# An antibody Fv against a bacterial SCP2 domain

The binder covers a lysine-rich surface of a bacterial SCP2 domain-containing protein, where a short loop runs into a helix with exposed nonpolar side chains. All structures and binding outcomes here are computed, with nothing measured at the bench.

Target: MSVFKDTNNLYEILGGFWKELNGRPEFSNSLKEAGVQIKFEISDPSAIIWVGPDGVEFGEQGLKADVTMMLAGDVCHAFWMKDLSLPVALAKRKIKSKGNIAKIMKLLPVLKPAYELYPLYMKERGIC

Starting Fv: VH: EVQLVESGGGLVQPGGSLRLSCAASGFTFDDYAMHWVRQAPGKGLEWVGWINPSDDDTDYADSVKGRFTISADTSKNTAYLQMNSLRAEDTAVYYCARKRRAMDYWGQGTLVTVSS VL: DIQMTQSPSSLSASVGDRVTITCRASQDIMDFLAWYQQKPGKAPKLLIYSASTLQSGVPSRFSGSGSGTDFTLTISSLQPEDFATYYCQQTYDYPYTFGQGTKVEIK

Structure prediction before any mutation:
């Protein structure tokens, strides 16, 4: 059964999650300092998430991506739950990339608070 | 309540074949990757391979590639390890384990002895 | 393949001692690191996942730390039931390799 029912459900759940992270000055400052703009193109359901120096945005925004990552909604969930590492996801073609993938490696340490918070956030919502 | 039970171990001659089973209960089988890990007598743990039961995706350690095949039957909540062209160095206790972030439940293991 | 090197290979300790075991990865694995305890004749038991997260039901005297390449398992006050062999495992990229193990024995 898919974790996210539809695009609105995905944005409702993840909107609350990323809003909580963006309220943390340490996270928002680190994201600005990293200076990398990543676009996540999600399928099943369709969604777009931007992570970059000016924070997190949803949907079409007219932003320029340094890297685009393409993945299914359930793969996105598995990734943030740490059920699926980036090297394995790329090797198994669960995540496809376009652009300079080396820049995502620069951003991953900055996203550590997201990895720590996401499983707890989803557990509170009854999504294990 | 989570339970994994391996079976099918035994004595086999070099070049022979053996099929191990891992029967799972107490959880939703398709939610976890199923892994095989082996331990030679008096030695450490060695990862053998895995299967994702939801899409039958697999991967294997180089030491067993081409000789071992992992499969799953979701209707029976069971994973299998088919071992062909067995060698003496395959002698070990074989464990199955379920994994999301780590292997949180393991079976008790089944012994495979490859000897002339 | 990512090599996992544990140190020490064995140690002797008394009940009540603080025990530290280290694990080094041959490349950056972020925090995709697990620790297991294994007693003779038994299957491994998960203690720590994601480098520092305690598995449910594991006593709080166990803790994990580290990120990147260097990781530590600490037992703050060794108990009689903690004499066992401990393994680290990276879960970053297959093959999902284990360290060689650290045997903790009664002094």
């Amino acid at each position: 059964m898919s974790v996210f029912k539809d695009t609105n459900n995905l944005y409702e759940i993840l909107g609350g999650f990323w809003k909580e992270l963006n309220g943390r000055p340490e996270f928002s400052n680190s994201l600005k300092e990293a200076g990398v703009q990543i676009k996540f193109e999600i399928s099943d359901p369709s969604a777009i998430i931007w992570v970059g120096p000016d924070g997190v945005e949803f949907g079409e925004q007219g932003l320029k991506a340094d890297v685009t990552m393409m993945l299914a909604g359930d793969v996105c969930h598995a990734f943030w739950m740490k059920d699926l590492s980036l090297p394995v996801a790329l090797a198994k073609r669960k995540i496809k990339s376009k652009g300079n993938i080396a820049k995502i490696m620069k951003l991953l340490p900055v996203l550590k608070p997201a990895y720590e918070l996401y499983p707890l956030y989803m557990k509170e919502r009854g999504i294990c | 309540e989570v339970q994994l039970v391996e079976s099918g171990g035994g004595l086999v001659q070099p070049g022979g074949s053996l099929r191990l089973s891992c029967a799972a209960s107490g959880f939703t089988f398709d939610d976890y990757a199923m892994h095989w890990v082996r331990q030679a007598p008096g030695k450490g743990l060695e990862w053998v391979g895995w299967i994702n039961p939801s899409d039958d995706d697999t991967d294997y350690a180089d030491s067993v590639k081409g000789r071992f095949t992992i499969s799953a039957d979701t209707s029976k909540n069971t994973a299998y390890l088919q071992m062909n062209s067995l060698r003496a160095e395959d002698t070990a206790v074989y464990y199955c384990a379920r994994k999301r972030r780590a292997m949180d439940y393991w079976g008790q293991g089944t012994l495979v002895t490859v000897s002339s | 393949d990512i090599q996992m090197t544990q140190s020490p290979s064995s140690l002797s300790a008394s009940v009540g001692d603080r025990v530290t075991i280290t694990c080094r990865a041959s490349q950056d694995i972020m925090d995709f690191l697990a620790w297991y305890q294994q007693k003779p004749g038994k299957a491994p038991k998960l203690l720590i996942y994601s480098a520092s997260t305690l598995q449910s039901g594991v006593p709080s005297r166990f803790s994990g730390s580290g990120s990147g390449t260097d990781f530590t398992l600490t037992i703050s006050s060794l108990q009689p039931e903690d004499f066992a062999t401990y393994y680290c495992q990276q879960t970053y990229d297959y093959p999902y390799t284990f360290g060689q193990g650290t045997k903790v024995e009664i002094k």

H: and L: mark the binder's heavy and light chains, each numbered sequentially, and residues without a prefix are the target's. Each step is compared with the baseline, the best design so far.

Initially, H:Arg101, L:Asp31, L:Phe32 and L:Tyr92 engage the loop from Lys82 to Ser85. CDR-L3 lies along the helix at Pro87, Val88 and Lys92, while CDR-H2 aspartates pair with Lys92 and Lys94.

## The Lys82 loop and the adjoining helix

Step 1 changes H:arginine 101 to tyrosine and L:tyrosine 94 to isoleucine, and the complex is predicted to be far less stable. The arginine lay against Lys82 and the tyrosine against Val88 and Lys92. The variant cannot be placed reliably, so neither replacement can be singled out, and both are dropped.

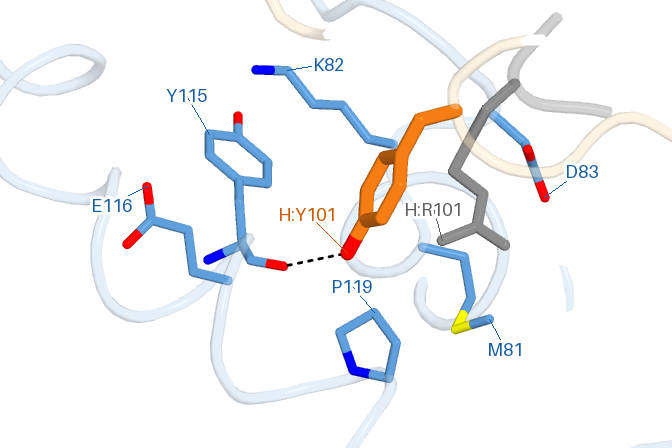
H:Arg101 to tyrosine near Met81, Lys82 and Asp83, with the old side chain gray, the new one orange and the target blue. Only one of the repeated predictions is pictured each time, with dashes for its possible hydrogen bonds; the text follows the consensus of the predictions, so the two can differ.

Step 2, H:arginine 101 to serine with L:aspartate 93 to tyrosine, gives a much stronger predicted binder. H:Ser101 makes a backbone hydrogen bond with Asp83. L:Tyr93 extends the aspartate's contact with Pro87 across Val88 and Ala91, although L:Tyr96 leaves Val88. A ring plausibly suits this nonpolar patch better than a carboxylate, and serine removes a positive charge beside Lys82. Their contributions cannot be separated, and both enter the baseline.

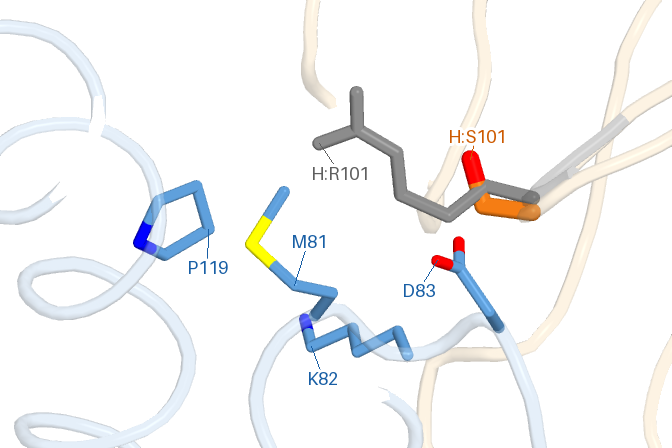
H:Arg101 to serine beside Met81, Lys82 and Asp83.

## Lys94 and the CDR3 contacts

In step 3, H:aspartate 55 to glycine is predicted to be detrimental to binding. The salt bridge to Lys94 disappears, and glycine offers no lasting contact in exchange, which probably explains the loss. The aspartate stays.

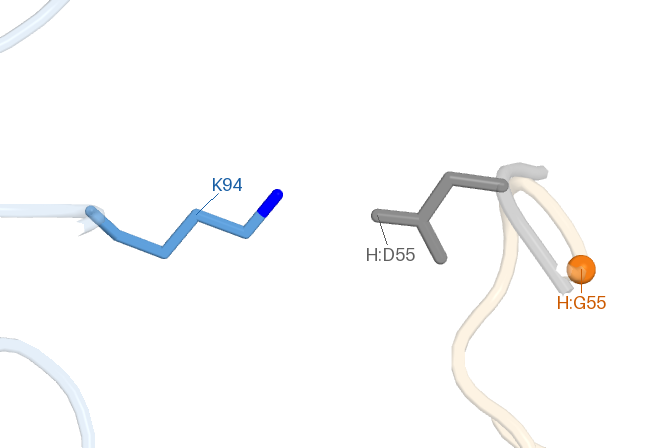
H:Asp55 to glycine near Lys94.

Step 4 takes H:serine 101 to tryptophan and L:tyrosine 92 to leucine, making a far poorer binder in the prediction. The serine bonded with Asp83, while the tyrosine lay over Ser85 and Pro87 and made a backbone hydrogen bond with Ser85. No dependable pose emerges to show whether added bulk or the lost ring matters more. Neither is kept.

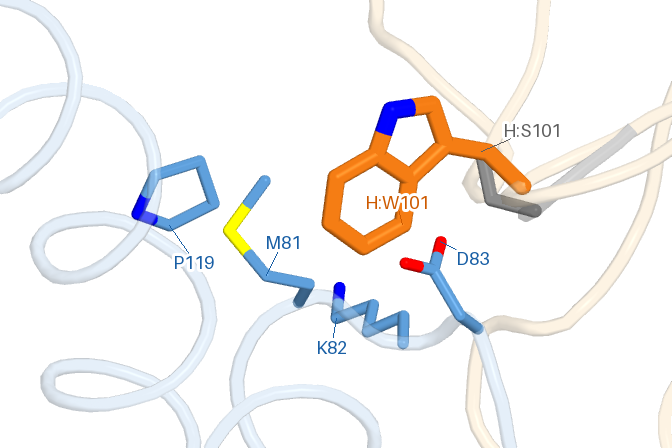
H:Ser101 to tryptophan near Lys82 and Asp83, with the variant laid onto the earlier pose.

With step 5, L:tyrosine 94 to proline, recognition is expected to deteriorate. The tyrosine spans Val88 and Lys92, whereas proline only grazes Val88. A long aromatic side chain seems necessary to reach both, and the tyrosine remains.

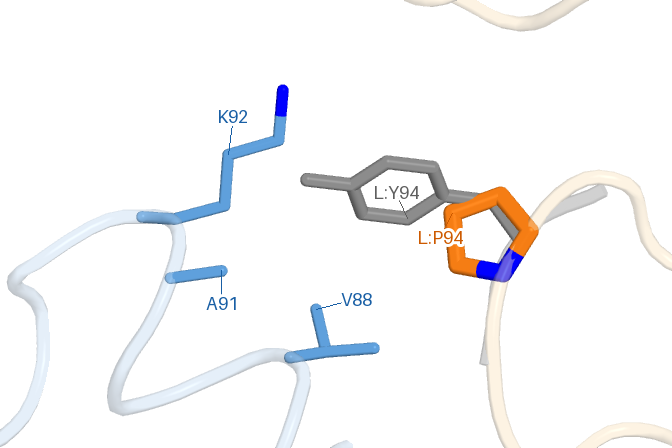
L:Tyr94 to proline facing Val88, Ala91 and Lys92.

Step 6 changes H:aspartate 55 to isoleucine, and the modelled Fv binds more tightly. The salt bridge gives way to packing against Leu84 and Lys94, with a backbone hydrogen bond to Lys94. Elsewhere, H:Asn52 gains a hydrogen bond to Asp83 as H:Ser101 loses its own, and H:Arg100 settles against Met81 and bonds to the Cys128 backbone.

Lysine has a long hydrocarbon stem, so a nonpolar partner can suit it. Taken with the glycine result, this suggests that the position needs a side chain that engages the target, with packing serving better than charge. H:Ile55 joins the baseline.

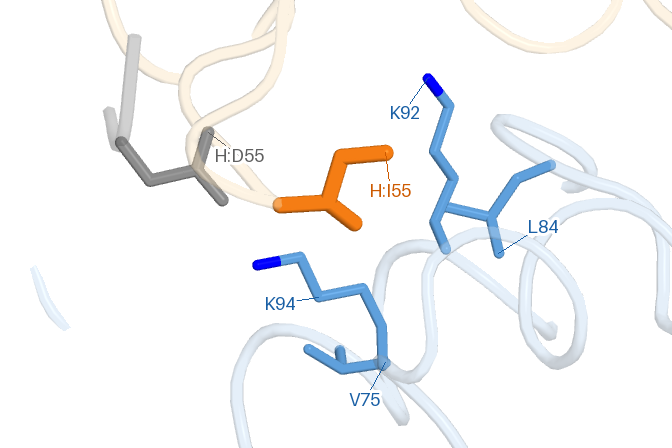
H:Asp55 to isoleucine among Val75, Leu84, Lys92 and Lys94, with the old binder laid onto the new pose.

## The light-chain aromatics at Ser85

After step 7, L:phenylalanine 32 to histidine, the computed complex is far less stable. Phenylalanine rests on Lys82 and Ser85, but the histidine variant has no trustworthy pose. A smaller, more polar ring may cover this loop poorly, so phenylalanine stays.

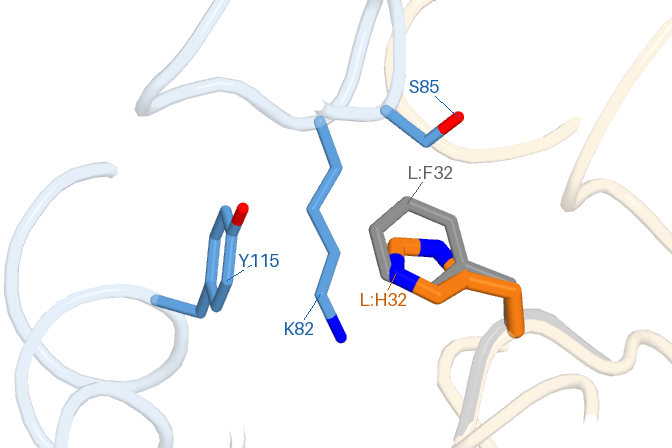
L:Phe32 to histidine near Lys82, Ser85 and Tyr115, with the variant laid onto the earlier pose.

Step 8, L:tyrosine 92 to leucine alone, yields a much weaker predicted binder. The Fv adopts a different pose, in which the leucine abandons Ser85 and Pro87, packs against Leu117 and Leu120, and makes a backbone hydrogen bond with Arg24. The tyrosine apparently helps fix the binder's position and is retained. Its loss could have been enough to account for step 4, leaving the effect of that tryptophan unresolved.

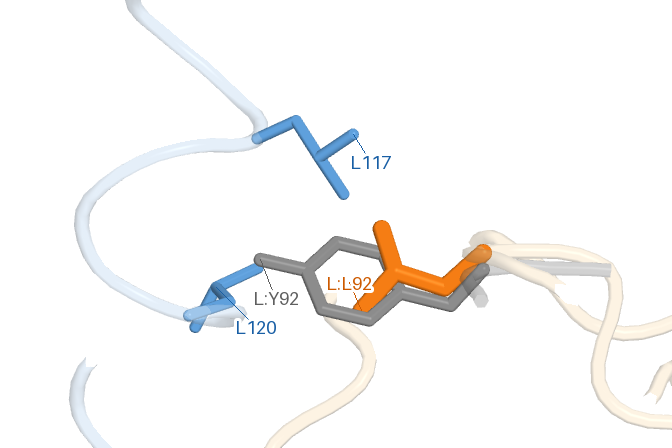
L:Tyr92 to leucine beside Leu117 and Leu120, with the old binder laid onto the new pose.

## The heavy chain around Asp83 and Cys128

Step 9 combines H:tyrosine 32 to leucine with H:asparagine 52 to threonine and is predicted to harm binding. The tyrosine's faint contact with Cys128 and the asparagine's bond to Asp83 both vanish, and H:Ile55 comes away from Leu84 and Lys94. H:Trp50 now meets Lys92 and H:Ser101 regains Asp83, apparently without compensating. Either replacement could be responsible, and both are discarded.

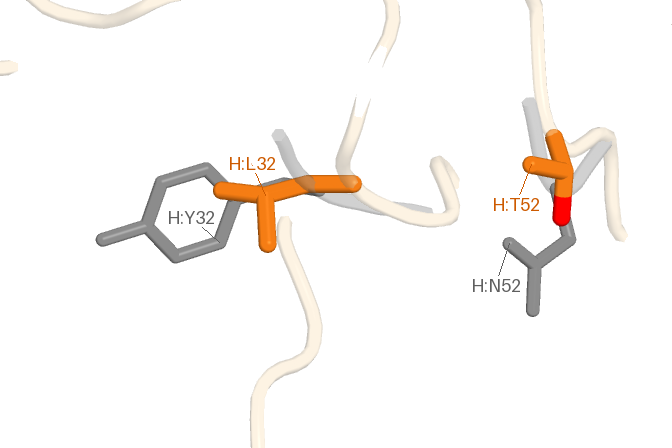
H:Asn52 to threonine and H:Tyr32 to leucine, with the old binder laid onto the new pose and no target residue close enough to draw.

In step 10, H:lysine 99 to valine makes a roughly equivalent binder by prediction. Lysine only brushes Lys82 and Asp83, and valine only Asp83. That aspartate trades H:Asn52 for a salt bridge with H:Arg100 and a backbone bond with H:Ser101, while L:Asp31 loses a salt bridge to Lys112. These polar contacts seem exchangeable at little cost. The baseline is unchanged.

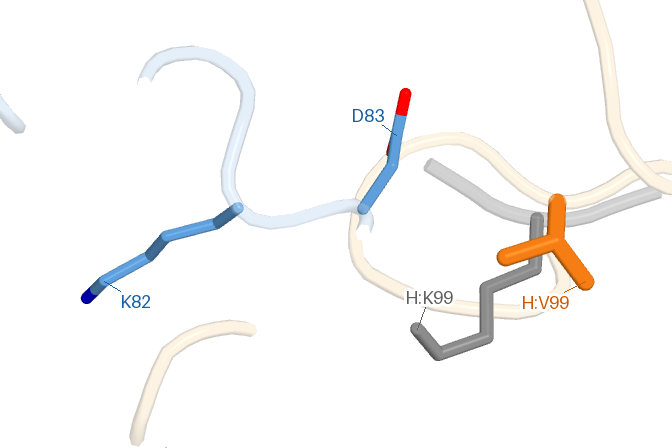
H:Lys99 to valine near Lys82 and Asp83.

Under step 11, H:aspartate 30 to glutamate, recognition is expected to continue essentially unaltered. Neither residue holds a contact with the target and the charge is conserved, so little effect is unsurprising. Aspartate stays.

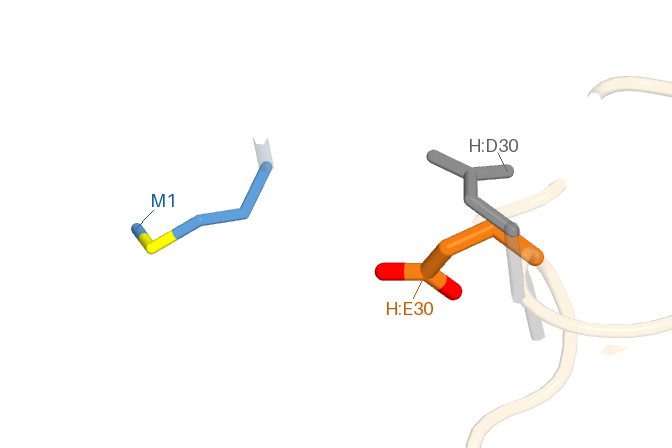
H:Asp30 to glutamate, with Met1 drawn.

## Along the helix from Pro87 to Lys92

Step 12 changes H:aspartate 31 to valine and H:aspartate 57 to glutamate, and the modelled Fv binds far more loosely. H:Val31 grazes Cys128 as the aspartate did, while H:Glu57 extends the packing and salt bridging at Lys92 to Lys94. H:Ile55 adds Val75, and H:Thr58 and H:Asp59 gain contacts with Lys92. The H:Asn52–Asp83 and L:Asp31–Lys112 links break, but they also broke without penalty in step 10. The contacts do not explain this result, and the pair is dropped.

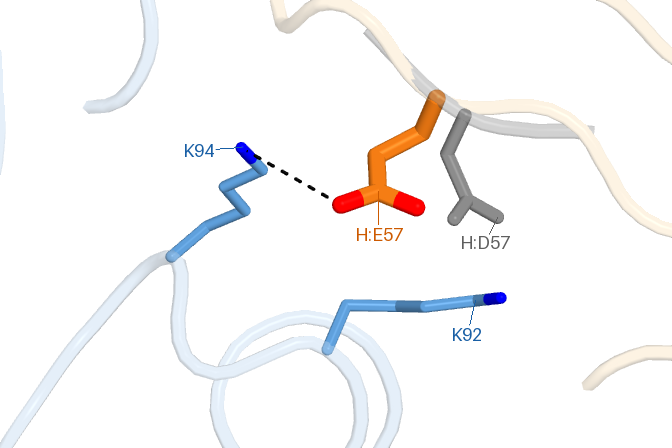
H:Asp57 to glutamate beside Lys92 and Lys94.

Following step 13, H:alanine 33 to proline with L:tyrosine 93 to phenylalanine, the predicted complex is far less stable. Phenylalanine still covers Pro87, Val88 and Ala91, while proline loses the alanine's slight contact with Asp83. The polar contacts shift much as in step 10, H:Thr58 gains a backbone bond to Lys92, and H:Arg100 leaves Met81. Proline may distort CDR-H1, or the tyrosine hydroxyl may matter, but this pair cannot tell us which. Neither is carried forward.

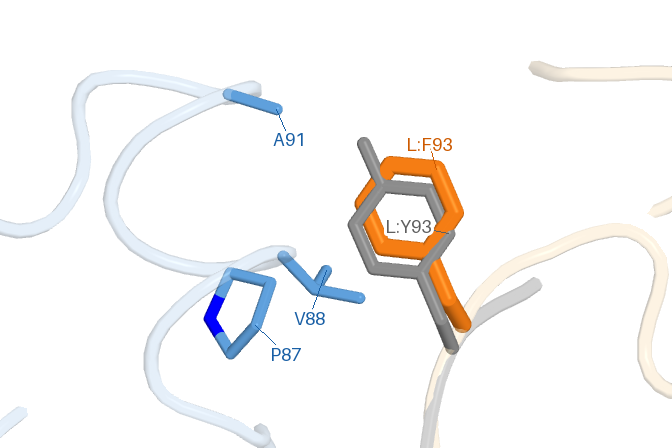
L:Tyr93 to phenylalanine over Pro87, Val88 and Ala91.

Step 14, H:asparagine 52 to glycine with L:tyrosine 92 to methionine, gives a much weaker predicted binder. It removes the side chain bonded to Asp83 and the ring over Ser85 and Pro87, and no convincing pose is found. This fits a need for the ring, though the glycine may contribute too. The baseline stands.

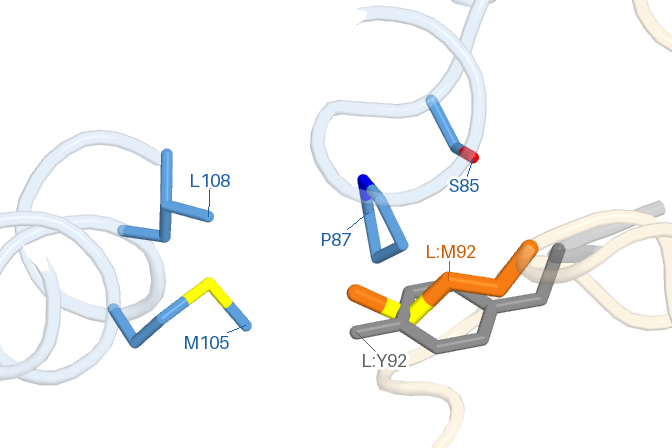
L:Tyr92 to methionine near Ser85, Pro87, Met105 and Leu108.

## The heavy chain at Lys92 and Met81

In step 15, H:threonine 58 to asparagine is predicted to be about neutral. A marginal contact with Lys92 becomes a backbone hydrogen bond, and H:Asp59 packs against the same lysine. Lys92 is already well engaged, so these additions may be worth little. Threonine is kept.

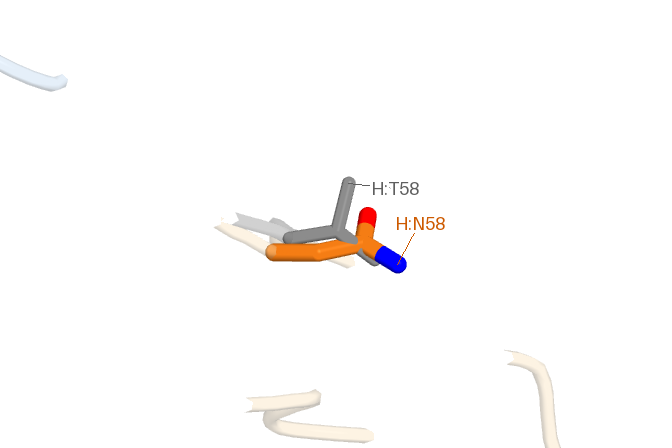
H:Thr58 to asparagine, with no target residue close enough to draw.

Step 16, H:arginine 100 to lysine, makes a poorer binder in the model. Arginine lies on Met81 and bonds to the Cys128 backbone, whereas lysine packs and forms a salt bridge with Asp83. H:Ser101 again displaces H:Asn52 there, and L:Asp31 loses Lys112. Since the charge is unchanged, the reach and hydrogen bonding of the flat guanidinium group probably make the difference. Arginine remains.

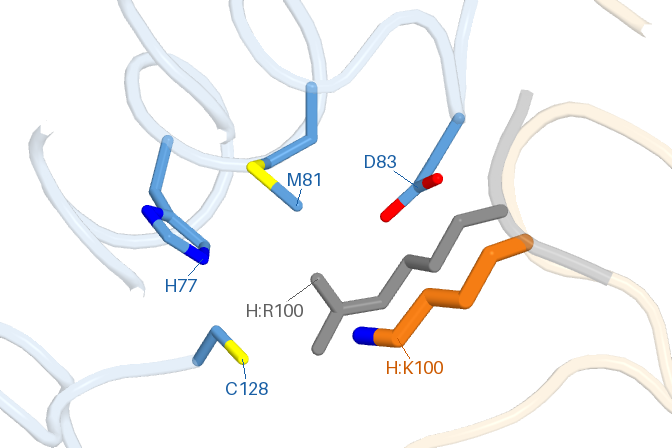
H:Arg100 to lysine among His77, Met81, Asp83 and Cys128.

## What this surface asks of a binder

The best design is that of step 6, carrying H:Ile55, H:Ser101 and L:Tyr93. It is predicted to bind far better than the start, with a confidently modelled interface.

Final Fv: VH: EVQLVESGGGLVQPGGSLRLSCAASGFTFDDYAMHWVRQAPGKGLEWVGWINPSIDDTDYADSVKGRFTISADTSKNTAYLQMNSLRAEDTAVYYCARKRSAMDYWGQGTLVTVSS VL: DIQMTQSPSSLSASVGDRVTITCRASQDIMDFLAWYQQKPGKAPKLLIYSASTLQSGVPSRFSGSGSGTDFTLTISSLQPEDFATYYCQQTYYYPYTFGQGTKVEIK

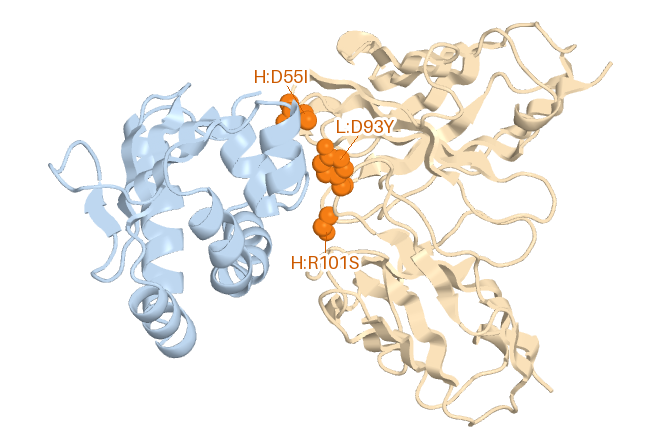
The final complex, with the target pale blue, the binder pale orange and the side chains that differ from the start as orange spheres.

The predictions favor light-chain aromatics across the loop and helix: L:Phe32 on Lys82 and Ser85, L:Tyr92 on Ser85 and Pro87, and L:Tyr94 on Val88 and Lys92. They also favor L:Tyr93 over Pro87, Val88 and Ala91 together with the small H:Ser101 at Lys82, though only as a pair.

On the heavy chain, they favor the nonpolar H:Ile55 against Leu84 and Lys94, and H:Arg100 reaching Met81 and Cys128. Acidic partners for the lysines persist, with H:Asp57 and H:Asp59 at Lys92 and L:Asp31 at Lys82 and Lys112, although none was tested alone. Positions H:30, H:58 and H:99 tolerate the replacements tried.

The predictions argue against giving up the rings at L:92 and L:94, making L:32 more polar, leaving H:55 without a side chain, or substituting lysine at H:100. An extra salt bridge or hydrogen bond is, by itself, a poor guide to better predicted binding on this surface.